The target is a GAF domain-containing protein from Planctobacterium marinum, and the sequence shown may be a single domain of it. Its binding site combines a helical surface with neighbouring strands and loops, mixing hydrophobic and charged side chains.

Target sequence: MDPLFKLNTCLTNPDLSGQQKLEMVCATVHKLIPGADRVSLWLFNESKSQVSSLICFDATSKSWCDQITLRREDFGIYFDAILNREFVDAPDAATHPDTKCFNESYFTPLNIQSLLDYILHRNFEPQGILCCESVGRQVHWSEEDKQTLKKIARSCSFFFNLSTN

The binder is an antibody Fv, with heavy-chain (HC) and light-chain (LC) variable domains numbered sequentially along each chain.

Starting design: VH: QVQLKQSGPGLVQPSQSLSITCTVSGFSLTSYGVHWVRQSPGKGLEWLGVIWYDGSTIYNTPFTSRLSINKDNSKSQVFFKMNSLQSNDTAIYYCARSFGNDLSYLDYWGQGTLVTVSA VL: DILLTQSPVILSVSPGERVSFSCRASQSVTVLLHWYQQRTNGSPRLLIKYDFLEDDGIPSRFSGSGSGTDFTLSINSVESEDIADYYCQQGRSSPLTFGAGTKLELK

Predicted starting complex, target first:
């Protein structure tokens, strides 16, 4: 069975709750992408001045993380990168020019080494971010990994409204 | 490390109450629900109820008149109380964790508390 | 209540064999069907969540499939440590319900 096909079927099912869909997205990314030790979905506010986590799974502790809010005034280089390019591929997140701003407050405390993020859209507007991070080791994301995460981000963008559930 | 550790009496007289405390570590009761499940040779695994992260509860219908689940978030403790025990309540009682406020899978379980109701 | 019927009651196999466990629901549970392993004197251990997603740290020889009412847990090459009881559980409707289990034993 193709997990991506099954995920897409689940994302369109009105009998599943928004929380169940978000959990299944995180678990599917973790299953399909080697090194996806943390998987999270984030929602921008209307002005795109901040982004807040909707859900975050950390496989290294088998736990769902507390909500975090990141402000554009603190991380403007990253916000510009993800909003303009619609993805960020940072195998060395601590030195990558678009992500190194996270070192002190985010990467170092959580031991995050690599990052692969894709934008999520709603009505052709940026809505949020699908984020995949490695913990304790560097990961060079393959072209297959990037295409898999992009497909999942596209499915999230197409099938459900992250702003309500 | 996520752990659920159970305490409480192992032998209970008929018509008495059962109390079990589930002490959790490695996670917050403000983000997770805690379920109670018992296991007996006659009925297998039987769900008893849940206390959600916000303190609301759902009890399995046969137990609504005699089951009470409460918690103290600051002490990381969930309290299970069941009244009017009879011999067919003899079972291993488990606490188990779920994420959020949805009915779900139970990813971590306590070690179980064997409860014997004397004849 | 949603009834879960597991079959067979007992599976006897040799190490290295493929084995499959069946769970049928009395009504659709969509993919809200989960699998547990319970070793002698142990607590249940989550193996598979949402029908097809292995819990973290579960060996890759375990897999789940199905949807709606018919579900299968498979072990593609049984190891001696897999000797246990296996239970399915639905999370679609209150009350949560479990199957009666399938015992896996060695020949």

All structures and changes in binding described here are computed, and none has been checked by measurement. Each mutant is made from the best design so far, the incumbent, and compared with it. Binder residues carry HC or LC, and unlabelled residues belong to the target.

The first mutant combines HC Y32F in CDR-H1 with HC F99H in CDR-H3 and is far less likely to bind, by the model. In the starting design both rings rest against Trp64, and HC Phe99 also touches Glu23 and hydrogen-bonds to Gln19 through its backbone. The mutant cannot be placed reliably, so the lost hydroxyl and the more polar ring cannot be judged separately.

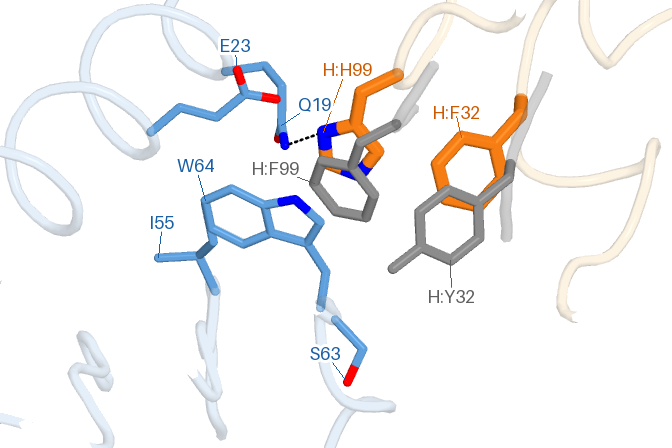
HC Y32F and HC F99H near Gln19, Glu23 and Trp64, with old side chains gray, new ones orange and target residues blue. Each close-up shows one of several predicted models, with close polar atoms joined by dashes; the description keeps to bonds found in a majority of the models.

HC L103S in CDR-H3, together with LC D56N in CDR-L2, is predicted to boost binding. HC Leu103 only grazes Gln20, whereas the serine hydrogen-bonds to Glu23. LC Asn56 keeps the aspartate's contacts with His30, Ala59 and Lys62 and adds a hydrogen bond to the Ala59 backbone. Nearby, the HC Asp102 backbone bonds to Gln20. Either new hydrogen-bond donor could be responsible, and both pass into the new incumbent.

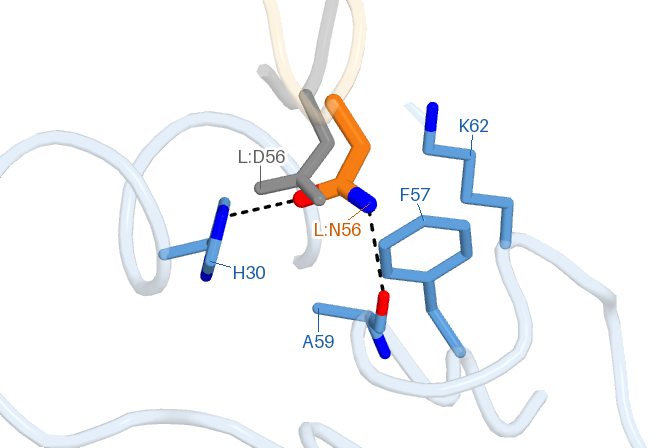
LC D56N beside His30, Phe57, Ala59 and Lys62.

Pairing HC Y108D in CDR-H3 with the reversion LC N56D leaves predicted binding about the same. HC Asp108 forms a salt bridge with Lys62, which the tyrosine hardly reaches, but LC Asp56 gives up its Lys62 contact and the bond to the Ala59 backbone. Gains and losses may cancel, and the incumbent stays.

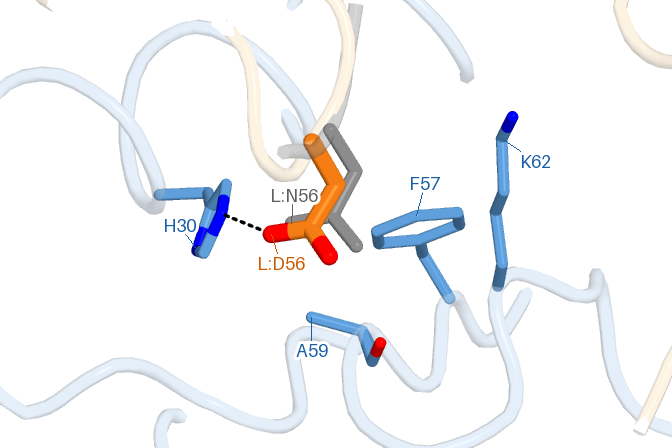
LC N56D with His30, Ala59 and Lys62.

With LC E54R and LC N56R, both in CDR-L2, the design underperforms badly in silico. The salt bridge from LC Glu54 to Lys31 gives way to two positive charges close together. LC Arg56 still lies against Ala59 and Lys62 but loses the hydrogen bond to His30. Repulsion along this lysine-bearing edge is a plausible cause, though neither arginine is tested alone.

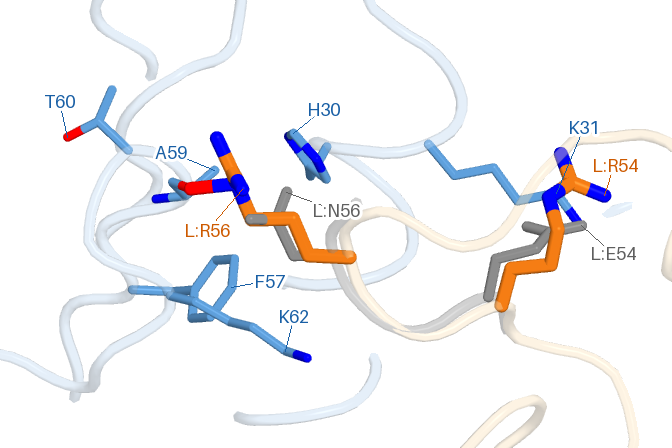
LC E54R and LC N56R among His30, Lys31, Ala59 and Lys62.

LC F52W, also in CDR-L2, makes no clear difference in silico. The phenylalanine lies against Pro3 and Lys6. The larger indole keeps Lys6 but trades Pro3 for Cys10 and Met24, while HC Phe99 loses touch with Glu23. The extra bulk seems only to redistribute the packing, and it is not kept.

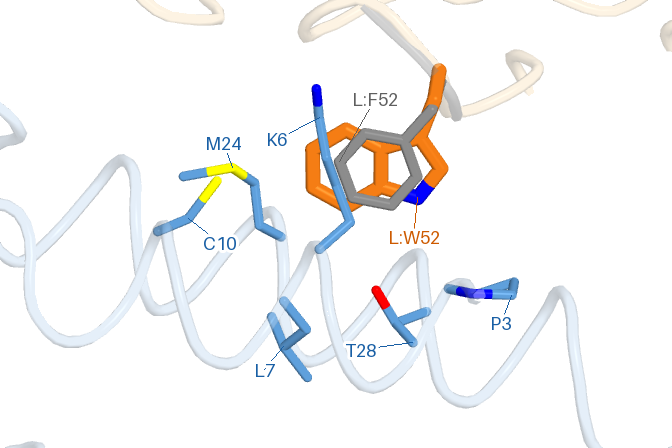
LC F52W near Pro3, Lys6, Cys10 and Met24.

The single mutation LC N56S makes the antibody more likely to bind, by the model. Serine retains the hydrogen bond to His30 and the contact with Lys62, and it leaves Ala59 to settle against Phe57. The bond to the Ala59 backbone is evidently dispensable, and a shorter side chain may fit this spot more easily. This mutant becomes the incumbent.

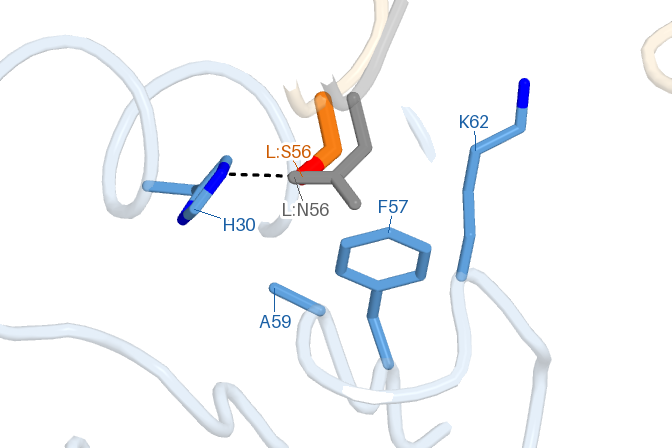
LC N56S beside His30, Phe57, Ala59 and Lys62.

HC Y105V in CDR-H3 and the framework mutation LC K49T are together predicted to diminish binding sharply. HC Tyr105 hydrogen-bonds to Glu23, which valine cannot do, while LC Lys49 merely brushes Ala27. That makes the tyrosine the likelier loss, but no dependable model of the complex emerges to check this.

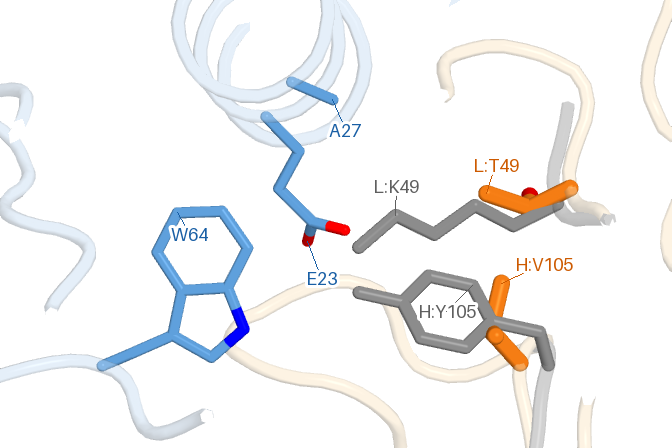
HC Y105V and LC K49T, laid onto the earlier design's pose near Glu23, Ala27 and Trp64.

LC F52Y underperforms in silico. The ring covers Pro3 and Lys6 as before, and its added hydroxyl finds no partner on the target. Further along the loop, LC Leu53 loses Thr28 and LC Ser56 loses its bond to His30. A small displacement of CDR-L2 might explain this, but the ring's own contacts do not.

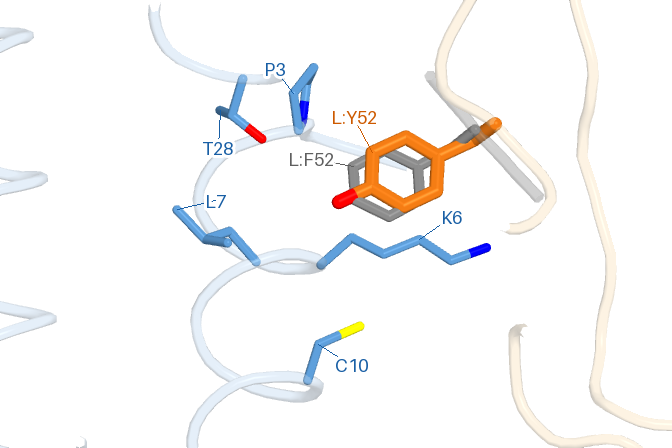
LC F52Y with Pro3, Lys6 and Thr28.

HC F99L is predicted to diminish binding. Leucine still touches Trp64 and reaches Glu23, but both the packing against Gln19 and the backbone hydrogen bond to it disappear. LC Ser56 also switches its bond from His30 to the Ala59 backbone. Hydrophobicity alone appears insufficient here, and the flat phenyl ring may help hold the loop against Gln19.

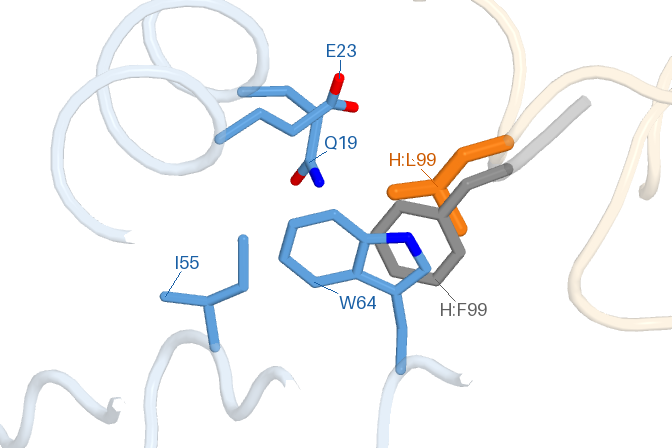
HC F99L among Gln19, Glu23, Ile55 and Trp64.

A mutant carrying HC F99H and, in CDR-L2, LC Y50H is much less likely to bind, by the model. In the incumbent, HC Phe99 spans Gln19 and Trp64, while LC Tyr50 lies across Gln20, Glu23 and Met24 and hydrogen-bonds to Glu23. Smaller, more polar histidines may cover these surfaces poorly, although the mutant's position is too uncertain to show which matters more.

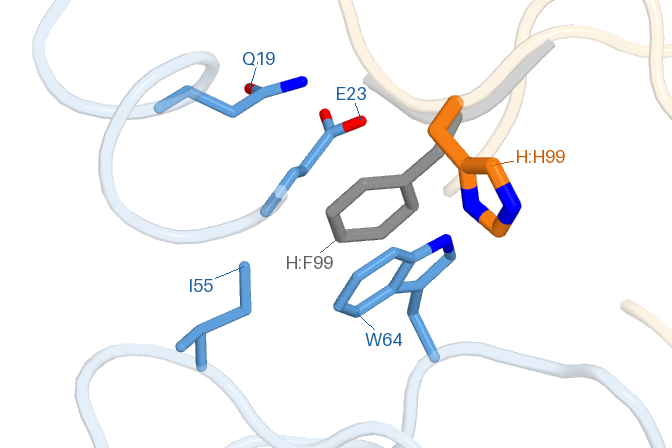
HC F99H, laid onto the earlier design's pose beside Gln19, Glu23, Ile55 and Trp64.

Combining LC V31D in CDR-L1 with LC S56F brings a large predicted loss of binding. LC Val31 sits on the hydrophobic patch of Cys10, Leu16 and Met24. The aspartate gains a salt bridge to Lys6 but keeps only Cys10 from that patch. LC Phe56 touches His30, Phe57, Ala59 and Lys62, without the serine's hydrogen bond. Charge on a nonpolar surface, excess bulk, or both may outweigh the new contacts.

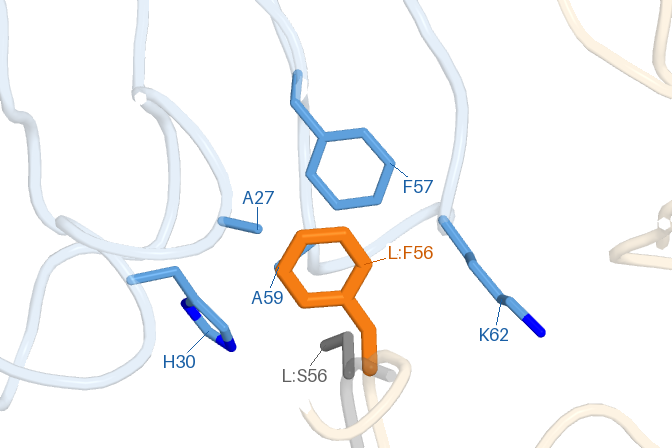
LC S56F against His30, Phe57, Ala59 and Lys62.

HC F99T with LC E54D underperforms by a wide margin in silico. Threonine removes the ring between Gln19 and Trp64. Aspartate preserves the charge that pairs LC Glu54 with Lys31, but has a shorter reach. With no trustworthy structure for the mutant, the fate of that salt bridge is unknown.

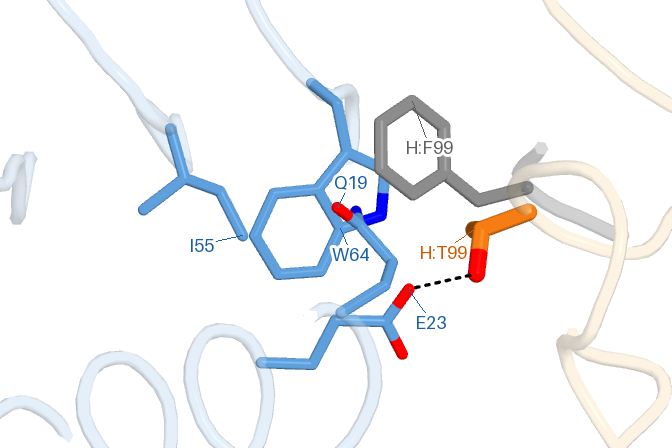
HC F99T near Gln19, Ile55 and Trp64.

The CDR-L1 mutations LC T30H and LC L32R make binding far less likely, by the model. LC Thr30 only skims Asn13 and Leu16, whereas LC Leu32 nestles against Leu16 and Gln20. A long, charged arginine may suit that contact poorly, but the mutant finds no convincing placement and the histidine could also contribute.

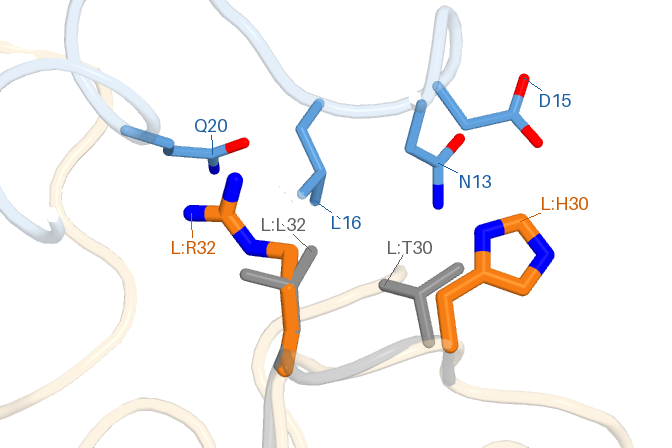
LC T30H and LC L32R, laid onto the earlier design's pose near Asn13, Asp15, Leu16 and Gln20.

On its own, HC Y32A is predicted to diminish binding. The tyrosine both packs against Trp64 and hydrogen-bonds to its backbone, while alanine makes no lasting contact. HC Arg97 also loses its bond to the Lys62 backbone, and LC Ser56 exchanges His30 for the Ala59 backbone. The tyrosine probably helps anchor the antibody on this strand.

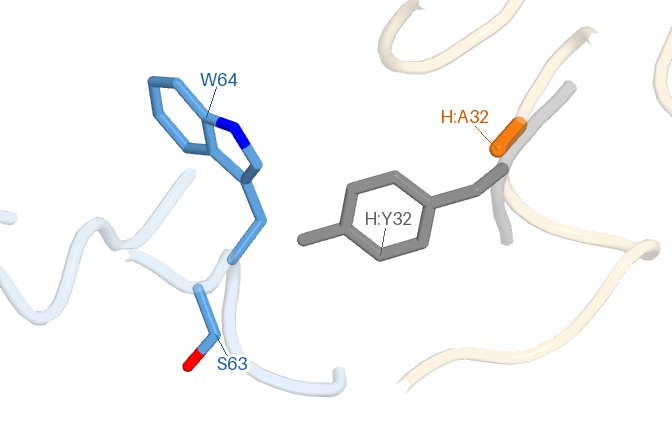
HC Y32A beside Ser63 and Trp64.

LC T30D together with LC L32F strongly underperforms in silico. LC Asp30 gains a hydrogen bond to Asn13 but brings its negative charge close to Asp15. LC Phe32 touches Leu16 and Gln20 as the leucine does, yet LC Tyr50 loses its packing on Gln20 and Glu23. Charge repulsion or crowding by the new ring could each be at work.

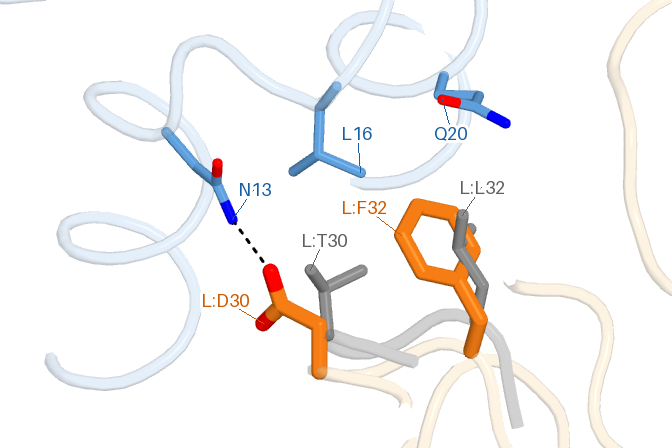
LC T30D and LC L32F with Asn13, Leu16 and Gln20.

HC Y108D combined with LC S56A is predicted to boost binding, and the pair is kept. HC Asp108 loses the tyrosine's contact with Lys62 and this time forms no salt bridge. LC Ala56 gives up His30 and Lys62 and rests against Phe57 and Ala59, while LC Asp55 loses its own salt bridge to Lys62. Elsewhere, HC Ser31 gains a hydrogen bond to Asp66, and HC Arg97 gains one to Ser63. The benefit may come from a reseating of the heavy chain, but neither mutation can be credited alone.

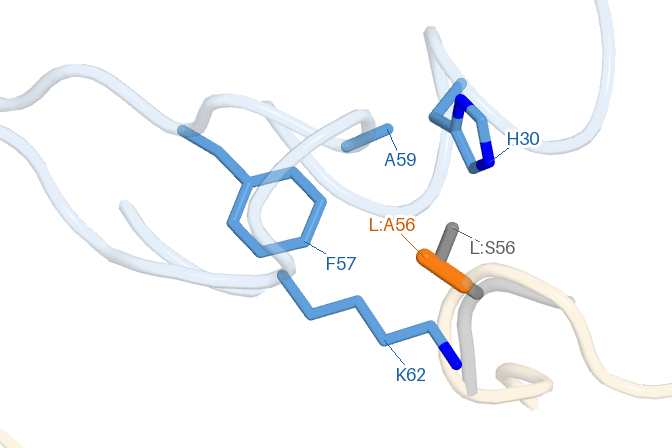
LC S56A beside His30, Phe57, Ala59 and Lys62.

This last mutant is the best design overall. It differs from the start by HC L103S, HC Y108D and LC D56A, and is far more likely to bind, by the model, with a confidently predicted interface.

Final design: VH: QVQLKQSGPGLVQPSQSLSITCTVSGFSLTSYGVHWVRQSPGKGLEWLGVIWYDGSTIYNTPFTSRLSINKDNSKSQVFFKMNSLQSNDTAIYYCARSFGNDSSYLDDWGQGTLVTVSA VL: DILLTQSPVILSVSPGERVSFSCRASQSVTVLLHWYQQRTNGSPRLLIKYDFLEDAGIPSRFSGSGSGTDFTLSINSVESEDIADYYCQQGRSSPLTFGAGTKLELK

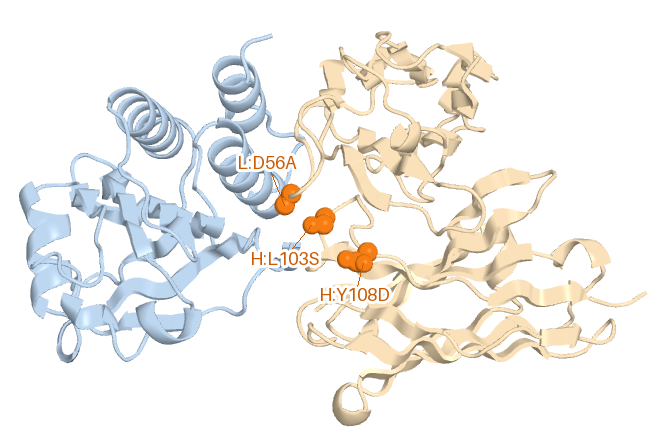
The whole final complex, with the target pale blue, the binder pale orange and side chains that differ from the start as orange spheres.

Against this target, the predictions favor aromatic rings around Trp64, supplied by HC Tyr32 and HC Phe99, and hydroxyl donors around Glu23, supplied by HC Ser103, HC Tyr105 and LC Tyr50. The helical face, including Cys10, Leu16 and Met24, is best covered by nonpolar side chains such as LC Val31, LC Leu32 and LC Leu53. LC position 52, against Lys6, takes phenylalanine or tryptophan. The acidic LC Asp51 and LC Glu54 complement Lys6 and Lys31, while LC position 56 does best with a small residue beside Phe57. A salt bridge to Lys62 appears optional.

The predictions disfavor shrinking HC Tyr32 or HC Phe99 and placing tyrosine at LC position 52. On the less direct evidence of paired mutations, they also argue against positive charge near Lys31, negative charge near Asp15, charged residues on the hydrophobic patch and bulk at LC position 56.